The target is a bacterial nitroreductase/dihydropteridine reductase. Its site is a mostly helical surface that mixes hydrophobic and charged side chains, and a 90-residue minibinder was modelled against it, making contact through four strands and nearby loops. All structures and binding effects described here were computed, and none was measured.

Target sequence: MNLSRLIESGHFPKVYDPSRRIPEDIFDELLKFMYSIPTSVNAQSTHYLVASTPEARSRIADHIGEGFEFNVPKVRNASHVIVLATRETLSNEYLDELHAKELADGKFPNQALADQWKATVRMWIDLHRYDVKDLQHWMEKQTYLALGMSLMAAEELGINASPLEGFNSRTLDAELGLREKGFTVTVLLVLGYRDESDSYVKTPKSRLPMDRHFSFLK

Starting binder sequence: MGKQYDKVKEFVENNLEKIKELYEKSKGKGFSVIEQVVLEIDGTTYYVTAVRSKRGTFYVFIMVTNEEGEESYMVTVKDDYSYVIENLDY

Computed backbone of the complex, before any changes:
């Protein structure tokens, strides 16, 4: 990875080349990376719905929502679209499934540490659920961490990627059947290759001065 | 109200002096896990976590397991040491 190149030229494409497709072996590497992304208390609260075929991408594009039509070409013309969805909640049954898998995978040296971890995870989640009352927002932060790491992984693999927030989540959730499975759409990730007609790459980056972004603790 | 509510209420009442001690130990300290213990009493296991939340509320979380199953309870403790026990179904 070359950070200088990313600093100088890293833009999320506005126009995708529909004639270029990501090789499936490279796309599978991205999925393996996304699978490995850690989450707070290992809650694994992000779900990835992959739309590779034109038909699947059109289901997303056709239901992007009123006022967000400017994102339709990106969805249709990308090689792949990944819906990053977030769990609506963390049920006891789901958390028991996670704990059982951690036990089976040998995560704990003994049962006492496994029990302590289980109690700690429950307490952490219940503070979000009942004290701070930010459980959904906390899980969405995990989804955005996965998005950020996936954008860097795409760059490493030579793939262009754009995150899209311009969609109607209610419409997409209904079309994709996500709420019925306990998920809601948080962000779309379109993946492919920039079209040469994309003039946005020539737009200068604009940031406030460095001292508005960084302080150095003494 | 869960199946284990009476056991949890009895557990809290039998340990009220300890709970008051932990309440006072944590007062004013921000987010703190004050005590985390596992106790077995008459075939019932209690996974207990006493915590002061970052909002300043003192909780005792109790996960209870036995032959009847597993249930979770949140005990909210107030300044006068009164408390509310809630079954957590999620």
């Amino acid at each position: 990875m070359n950070l200088s190149r990313l600093i100088e030229s890293g833009h999320f494409p506005k126009v995708y080349d529909p004639s270029r497709r990501i090789p499936e072996d490279i796309f599978d590497e991205l999925l393996k990376f996304m699978y490995s992304i850690p989450t707070s208390v290992n809650a694994q609260s992000t779900h990835y719905l992959v739309a590779s075929t034109p038909e699947a991408r059109s289901r997303i594009a056709d239901h992007i929502g009123e006022g967000f039509e400017f994102n339709v070409p990106k969805v249709r013309n990308a090689s792949h679209v990944i819906v990053l969805a977030t769990r609506e909640t963390l049920s006891n049954e789901y958390l028991d499934e996670l704990h059982a898998k951690e036990l089976a995978d040998g995560k704990f040296p003994n049962q006492a540490l496994a029990d302590q971890w289980k109690a700690t995870v429950r307490m952490w989640i219940d503070l979000h659920r009942y004290d701070v009352k930010d459980l959904q927002h906390w899980m969405e932060k995990q989804t955005y961490l996965a998005l950020g790491m996936s954008l860097m992984a795409a760059e490493e693999l030579g793939i262009n990627a754009s995150p899209l927030e311009g969609f109607n989540s209610r419409t997409l959730d209904a079309e994709l059947g996500l709420r019925e499975k306990g998920f809601t759409v948080t962000v779309l990730l379109v993946l492919g290759y920039r079209d040469e007609s994309d003039s946005y790459v020539k737009t200068p980056k604009s940031r406030l001065p460095m001292d508005r972004h960084f302080s150095f603790l003494k | 109200m869960g199946k284990q509510y009476d056991k949890v209420k009895e557990f809290v009442e039998n340990n009220l002096e300890k709970i008051k001690e932990l309440y006072e130990k944590s007062k004013g300290k921000g987010f703190s896990v004050i005590e985390q213990v596992v106790l077995e009493i008459d075939g019932t296991t209690y996974y207990v976590t006493a915590v002061r939340s970052k909002r300043g509320t003192f909780y005792v979380f109790i996960m209870v397991t036995n032959e009847e199953g597993e249930e979770s309870y949140m005990v909210t403790v107030k300044d006068d040491y009164s408390y509310v026990i809630e079954n957590l179904d999620y």

Each variant was made from the best design up to that point, called the parent sequence, and compared with it.

## Variant 1: S53->Y

Binder S53, on the second strand, hydrogen-bonded to target D131. The S53->Y variant was predicted to bind worse. It gave no reliable pose, so the cause was uncertain, but a large ring may not fit where the small serine sat.

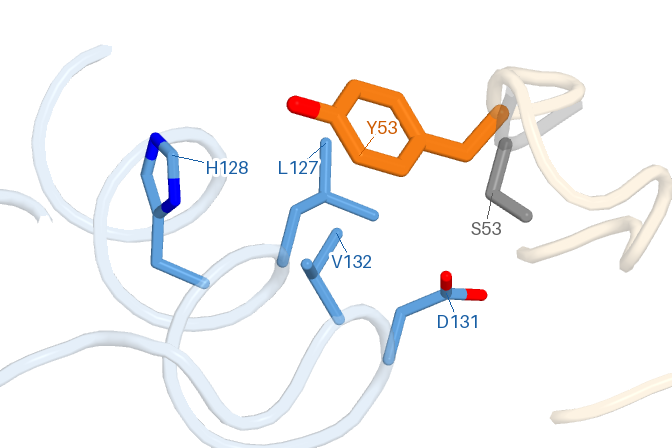
S53->Y near target L127, H128, D131 and V132, with the old side chain gray, the new one orange and target residues blue. Throughout, dashed lines are the polar contacts of just the one model drawn; the discussion ignores those that don't recur across predictions.

## Variant 2: F31->W

Binder F31 reached from a loop to target W124 and L127. With F31->W in place, predicted binding was about the same as for the parent sequence. Tryptophan touched the same hydrophobic pair, so its larger ring apparently added little.

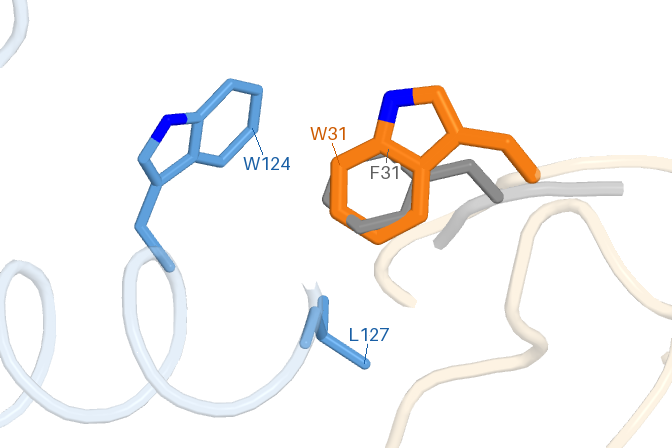
F31->W beside target W124 and L127.

## Variant 3: V51->I and M63->Y

On the binder's second strand, V51 touched target M123 and L127, while M63 on the third lay against target K118. Under V51->I and M63->Y, computed binding was essentially unaffected. Isoleucine kept only M123, and tyrosine reached target A119 as well as K118, perhaps an even trade.

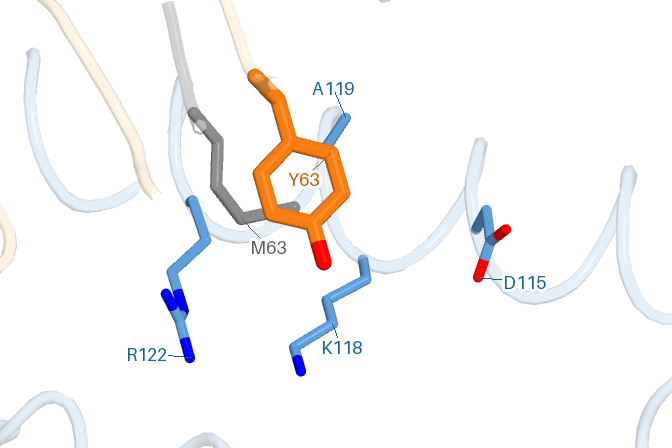
M63->Y with target D115, K118, A119 and R122.

## Variant 4: V51->I

Here V51->I alone replaced the valine resting on target M123 and L127. Modelled binding strength seemed level with the parent sequence. Isoleucine again touched only M123, suggesting that an extra carbon was tolerated without improving the fit.

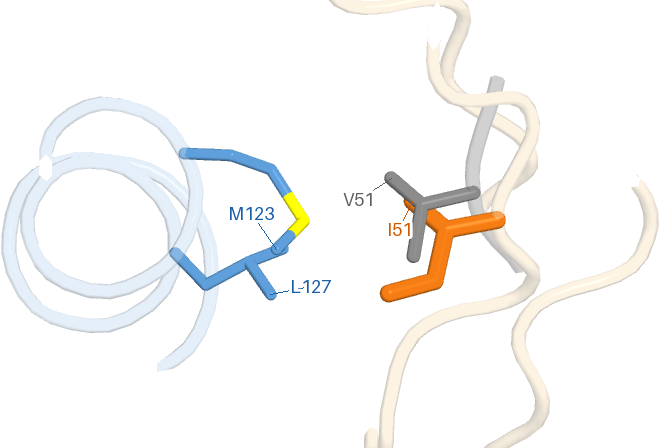
V51->I beside target M123 and L127.

## Variant 5: F31->M

F31->M swapped the ring against target W124 and L127 for a flexible hydrophobic chain. Given this edit, the binder was expected to bind no differently. Methionine touched only W124, so an aromatic ring seemed optional here.

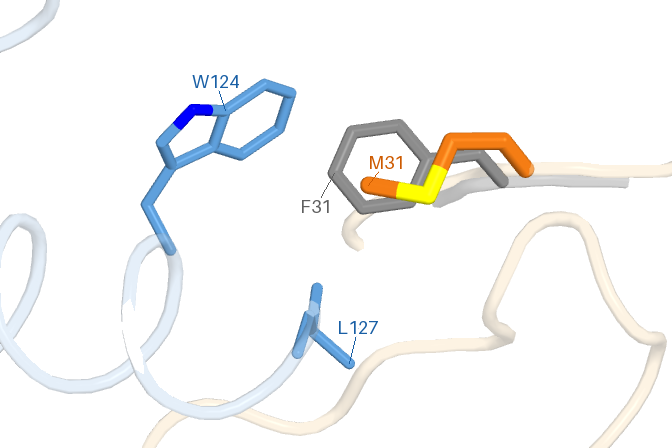
F31->M beside target W124 and L127.

## Variant 6: F31->I, R55->I and M63->Q

Binder loop residues F31 and R55 touched the target's W124/L127 pair and D131, respectively, and M63 met target K118. The binder with F31->I, R55->I and M63->Q was predicted to bind less avidly than the parent sequence. No dependable pose emerged, and the loss could not be assigned to one edit.

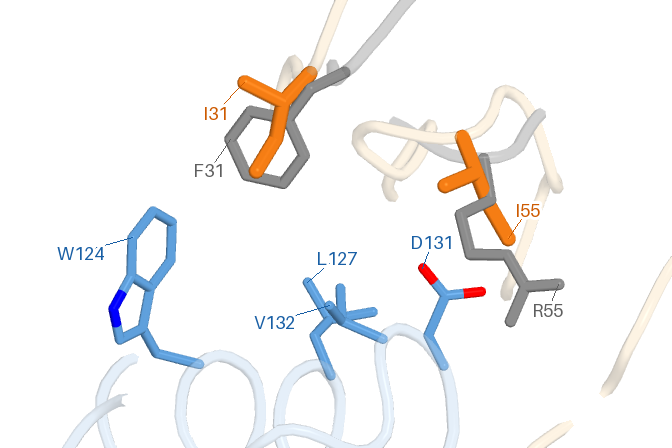
F31->I and R55->I with target W124, L127, D131 and V132.

## Variant 7: V51->E, R55->Y and E70->R

Binder V51 sat on target M123 and L127, R55 touched target D131, and fourth-strand E70 formed a salt bridge with target K118. The variant with V51->E, R55->Y and E70->R was predicted to bind far worse. Its pose was uncertain. Plausible causes included a charge placed against hydrophobic residues and an arginine facing a lysine, but neither was tested alone.

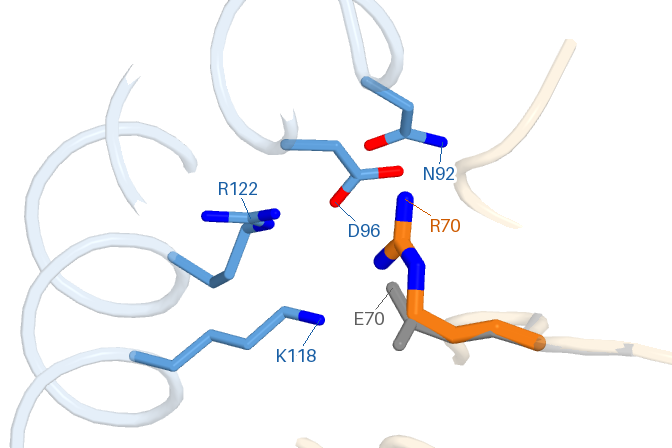
E70->R, laid onto the parent's pose, with target N92, D96, K118 and R122.

## Variant 8: E70->F

Binder E70 paired with target K118 but also lay near the similarly charged target D96. With E70->F in place, computed binding was about the same as for the parent sequence, still the starting design. The ring rested against K118, so packing and reduced repulsion may have offset the lost salt bridge.

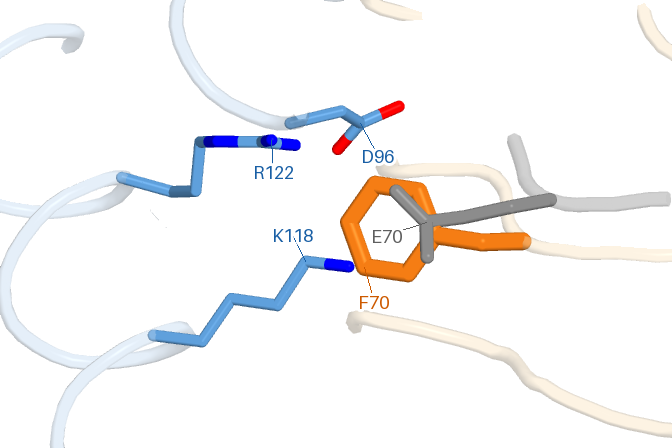
E70->F with target D96, K118 and R122.

## Variant 9: S72->F

Binder S72, on the fourth strand, had no consistent contact with the target. Under S72->F, predicted binding was better, and this became the parent sequence. The ring lay against target K118 and R122, while binder Y47 gained contact with target A119. Lysine and arginine carry their charges on long hydrocarbon stems, which probably gave phenylalanine a surface to cover.

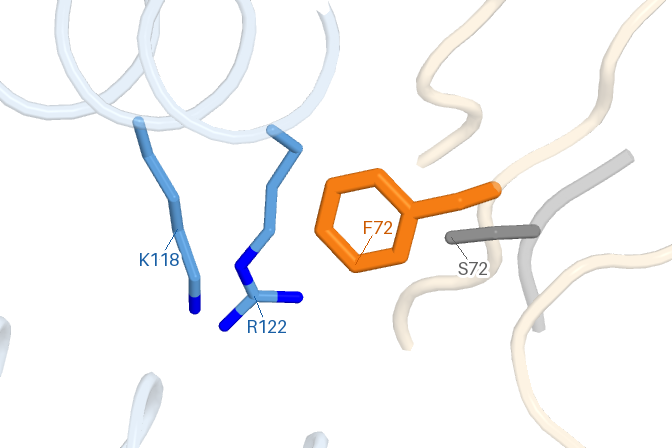
S72->F beside target K118 and R122.

## Variant 10: F31->Q and Y59->N

Binder F31 touched target W124 and L127, while third-strand Y59 lay on target L127 and D131 and hydrogen-bonded to the latter. With F31->Q and Y59->N, modelled binding strength seemed level with the parent sequence. Glutamine only grazed W124, but asparagine kept the hydrogen bond. Binder V33, S53 and R55 picked up target W124, L127 and V132, respectively, possibly compensating for the missing rings.

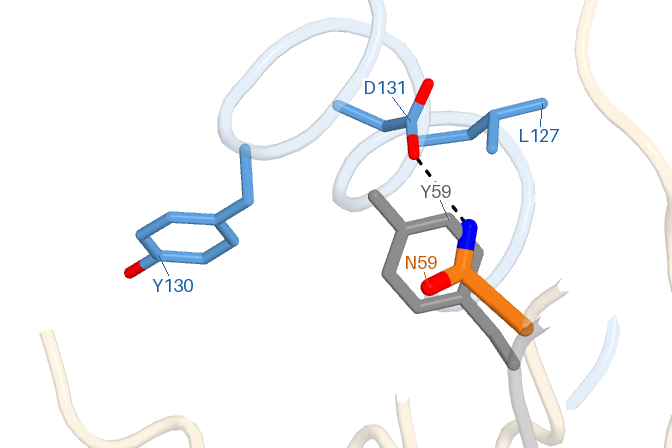
Y59->N with target L127, Y130 and D131.

## Variant 11: Q36->I, Y59->T and D89->H

Binder Q36, on the first strand, hydrogen-bonded to target T120, Y59 engaged target L127 and D131, and loop residue D89 brushed target N92. Given Q36->I, Y59->T and D89->H, the binder was expected to bind worse. Isoleucine grazed target Q116, threonine made no lasting contact, and histidine still only brushed N92. The lost hydrogen bonds may have mattered, although binder T57 formed a new one to D131.

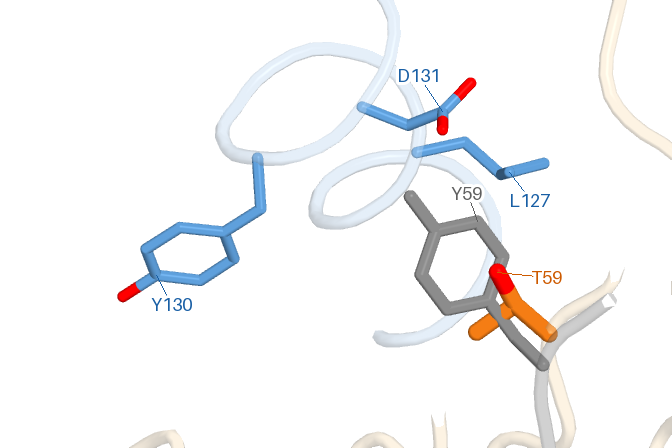
Y59->T with target L127, Y130 and D131.

## Variant 12: L88->T and Y90->Q

In the binder's tail, L88 touched target D126 and Y130 and made a backbone hydrogen bond to target N92, which binder Y90 scarcely reached. The binder with L88->T and Y90->Q was predicted to bind more avidly, and both edits joined the parent sequence.

Threonine stayed against D126 and Y130 and added a hydrogen bond to D126. Glutamine met target S91 and R129, hydrogen-bonded to Y130, and paired backbone to backbone with N92. Polar side chains seemed to suit this polar edge, though neither edit could be credited alone.

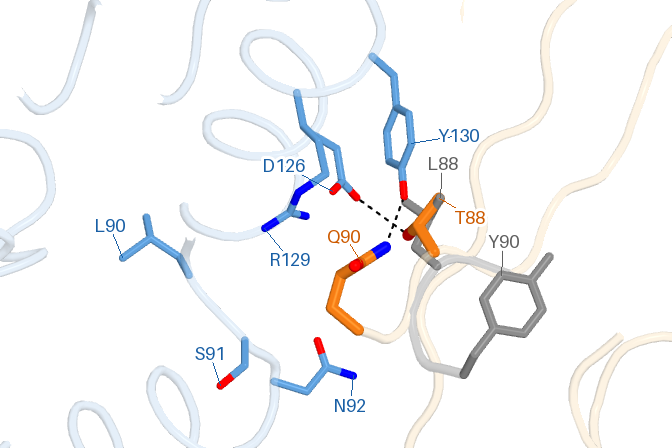
L88->T and Y90->Q, with the old binder laid onto the new pose, near target L90, S91, N92, D126, R129 and Y130.

## Variant 13: Y59->G and F61->D

Binder Y59 covered target L127 and D131, and its strand neighbor F61 covered target M123, D126 and L127. The variant with Y59->G and F61->D was predicted to bind far worse. No trustworthy pose remained. Removing both rings probably stripped away central packing, while aspartate could repel D126 and glycine could loosen the strand.

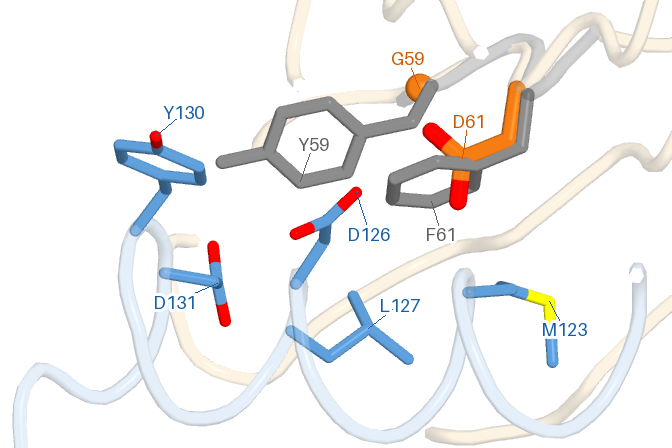
Y59->G and F61->D, laid onto the parent's pose, with target M123, D126, L127, Y130 and D131.

## Variant 14: S53->K

Binder S53 still hydrogen-bonded to target D131. With S53->K in place, predicted binding was far weaker than for the parent sequence. Lysine formed a salt bridge with D131 and touched target L127, while binder R55 lost its D131 contact. These contacts did not explain so large a drop, but together with the tyrosine result it suggested that this position favors a small residue.

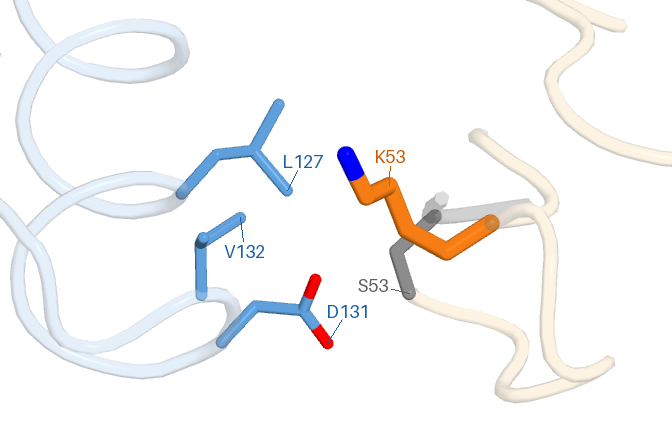
S53->K with target L127, D131 and V132.

## Variant 15: Q36->S, E70->Q and F72->W

Binder Q36 touched target Q116 and hydrogen-bonded to T120, E70 paired with target K118, and F72 lay on target K118 and R122. Under Q36->S, E70->Q and F72->W, computed binding was worse. Serine lost steady contact, glutamine replaced the salt bridge with a hydrogen bond, and tryptophan added target A119. Both variants lacking Q36 fared worse, hinting at a role for it, though neither isolated it.

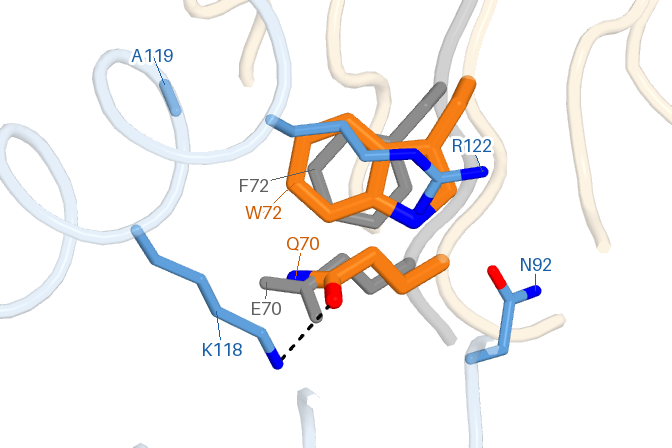
F72->W and E70->Q with target N92, K118, A119 and R122.

## Variant 16: V33->I, T65->K and N66->S

Binder V33 on the first strand, T65 on the third and N66 in the following loop all lacked stable target contacts. With V33->I, T65->K and N66->S, modelled binding strength seemed higher, and all three entered the parent sequence. Isoleucine reached target M123, lysine formed a salt bridge with target D115, and serine stayed out of steady contact. Added hydrophobic packing, charge pairing or both could explain the gain.

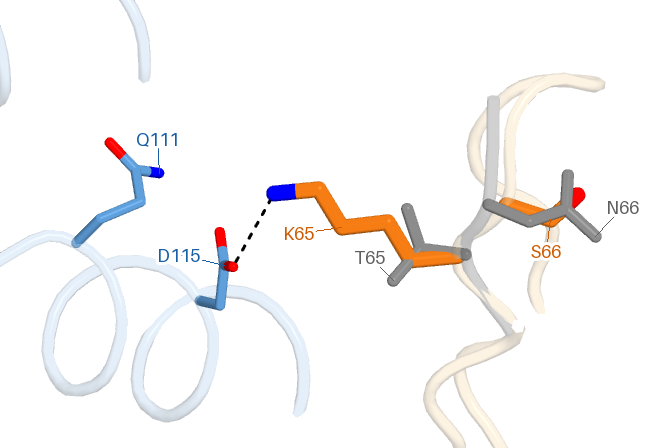
T65->K and N66->S near target Q111 and D115.

## Variant 17: T88->R and Q90->Y

Binder T88 hydrogen-bonded to target D126, and Q90 to target Y130 and N92. Given T88->R and Q90->Y, the binder was expected to bind worse. Arginine touched Y130 and made a backbone hydrogen bond to N92 but did not engage D126. Tyrosine kept the N92 backbone pairing and hydrogen-bonded to D126 in place of Y130. Contacts remained plentiful and gave no clear explanation, though the smaller polar pair may simply have fitted better.

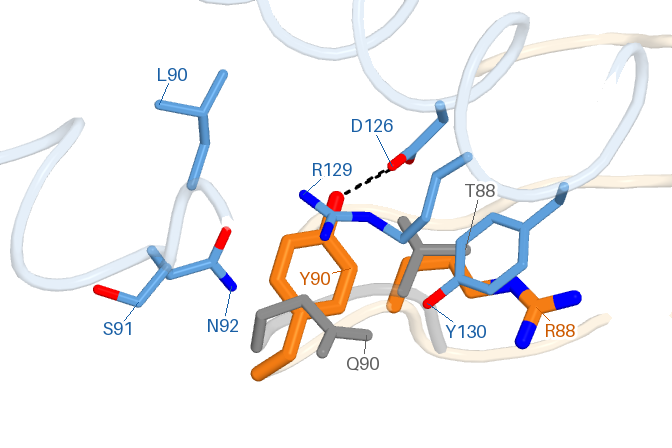
T88->R and Q90->Y with target L90, S91, N92, D126, R129 and Y130.

## What the target wants

The best design was variant 16, carrying V33->I, T65->K, N66->S, S72->F, L88->T and Y90->Q. It had a confidently modelled interface and was predicted to bind far better than the start.

Final binder sequence: MGKQYDKVKEFVENNLEKIKELYEKSKGKGFSIIEQVVLEIDGTTYYVTAVRSKRGTFYVFIMVKSEEGEEFYMVTVKDDYSYVIENTDQ

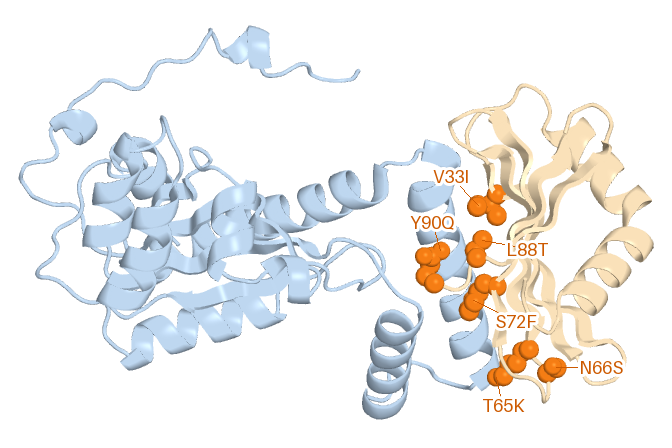
The final complex, with the target pale blue, the binder pale orange and side chains that differ from the start as orange spheres.

The predictions favored a hydrophobic center, with binder F31, I33, V51, Y59 and F61 covering target M123, W124 and L127. Position 31 tolerated several side chains, and position 51 accepted isoleucine. Beside this center, phenylalanine at binder position 72, against target K118 and R122, was the only edit shown to improve predicted binding by itself.

Around the rim, the predictions favored matched polar partners: binder Q36 for target T120, Y47 and K65 for target D115, a small S53 for target D131, and T88 and Q90 for target D126, Y130 and N92. They argued against bulky residues at binder position 53. On the less direct evidence of combined edits, they also argued against replacing Q36, removing the rings at 59 and 61 together, and putting acidic residues at 51 or 61.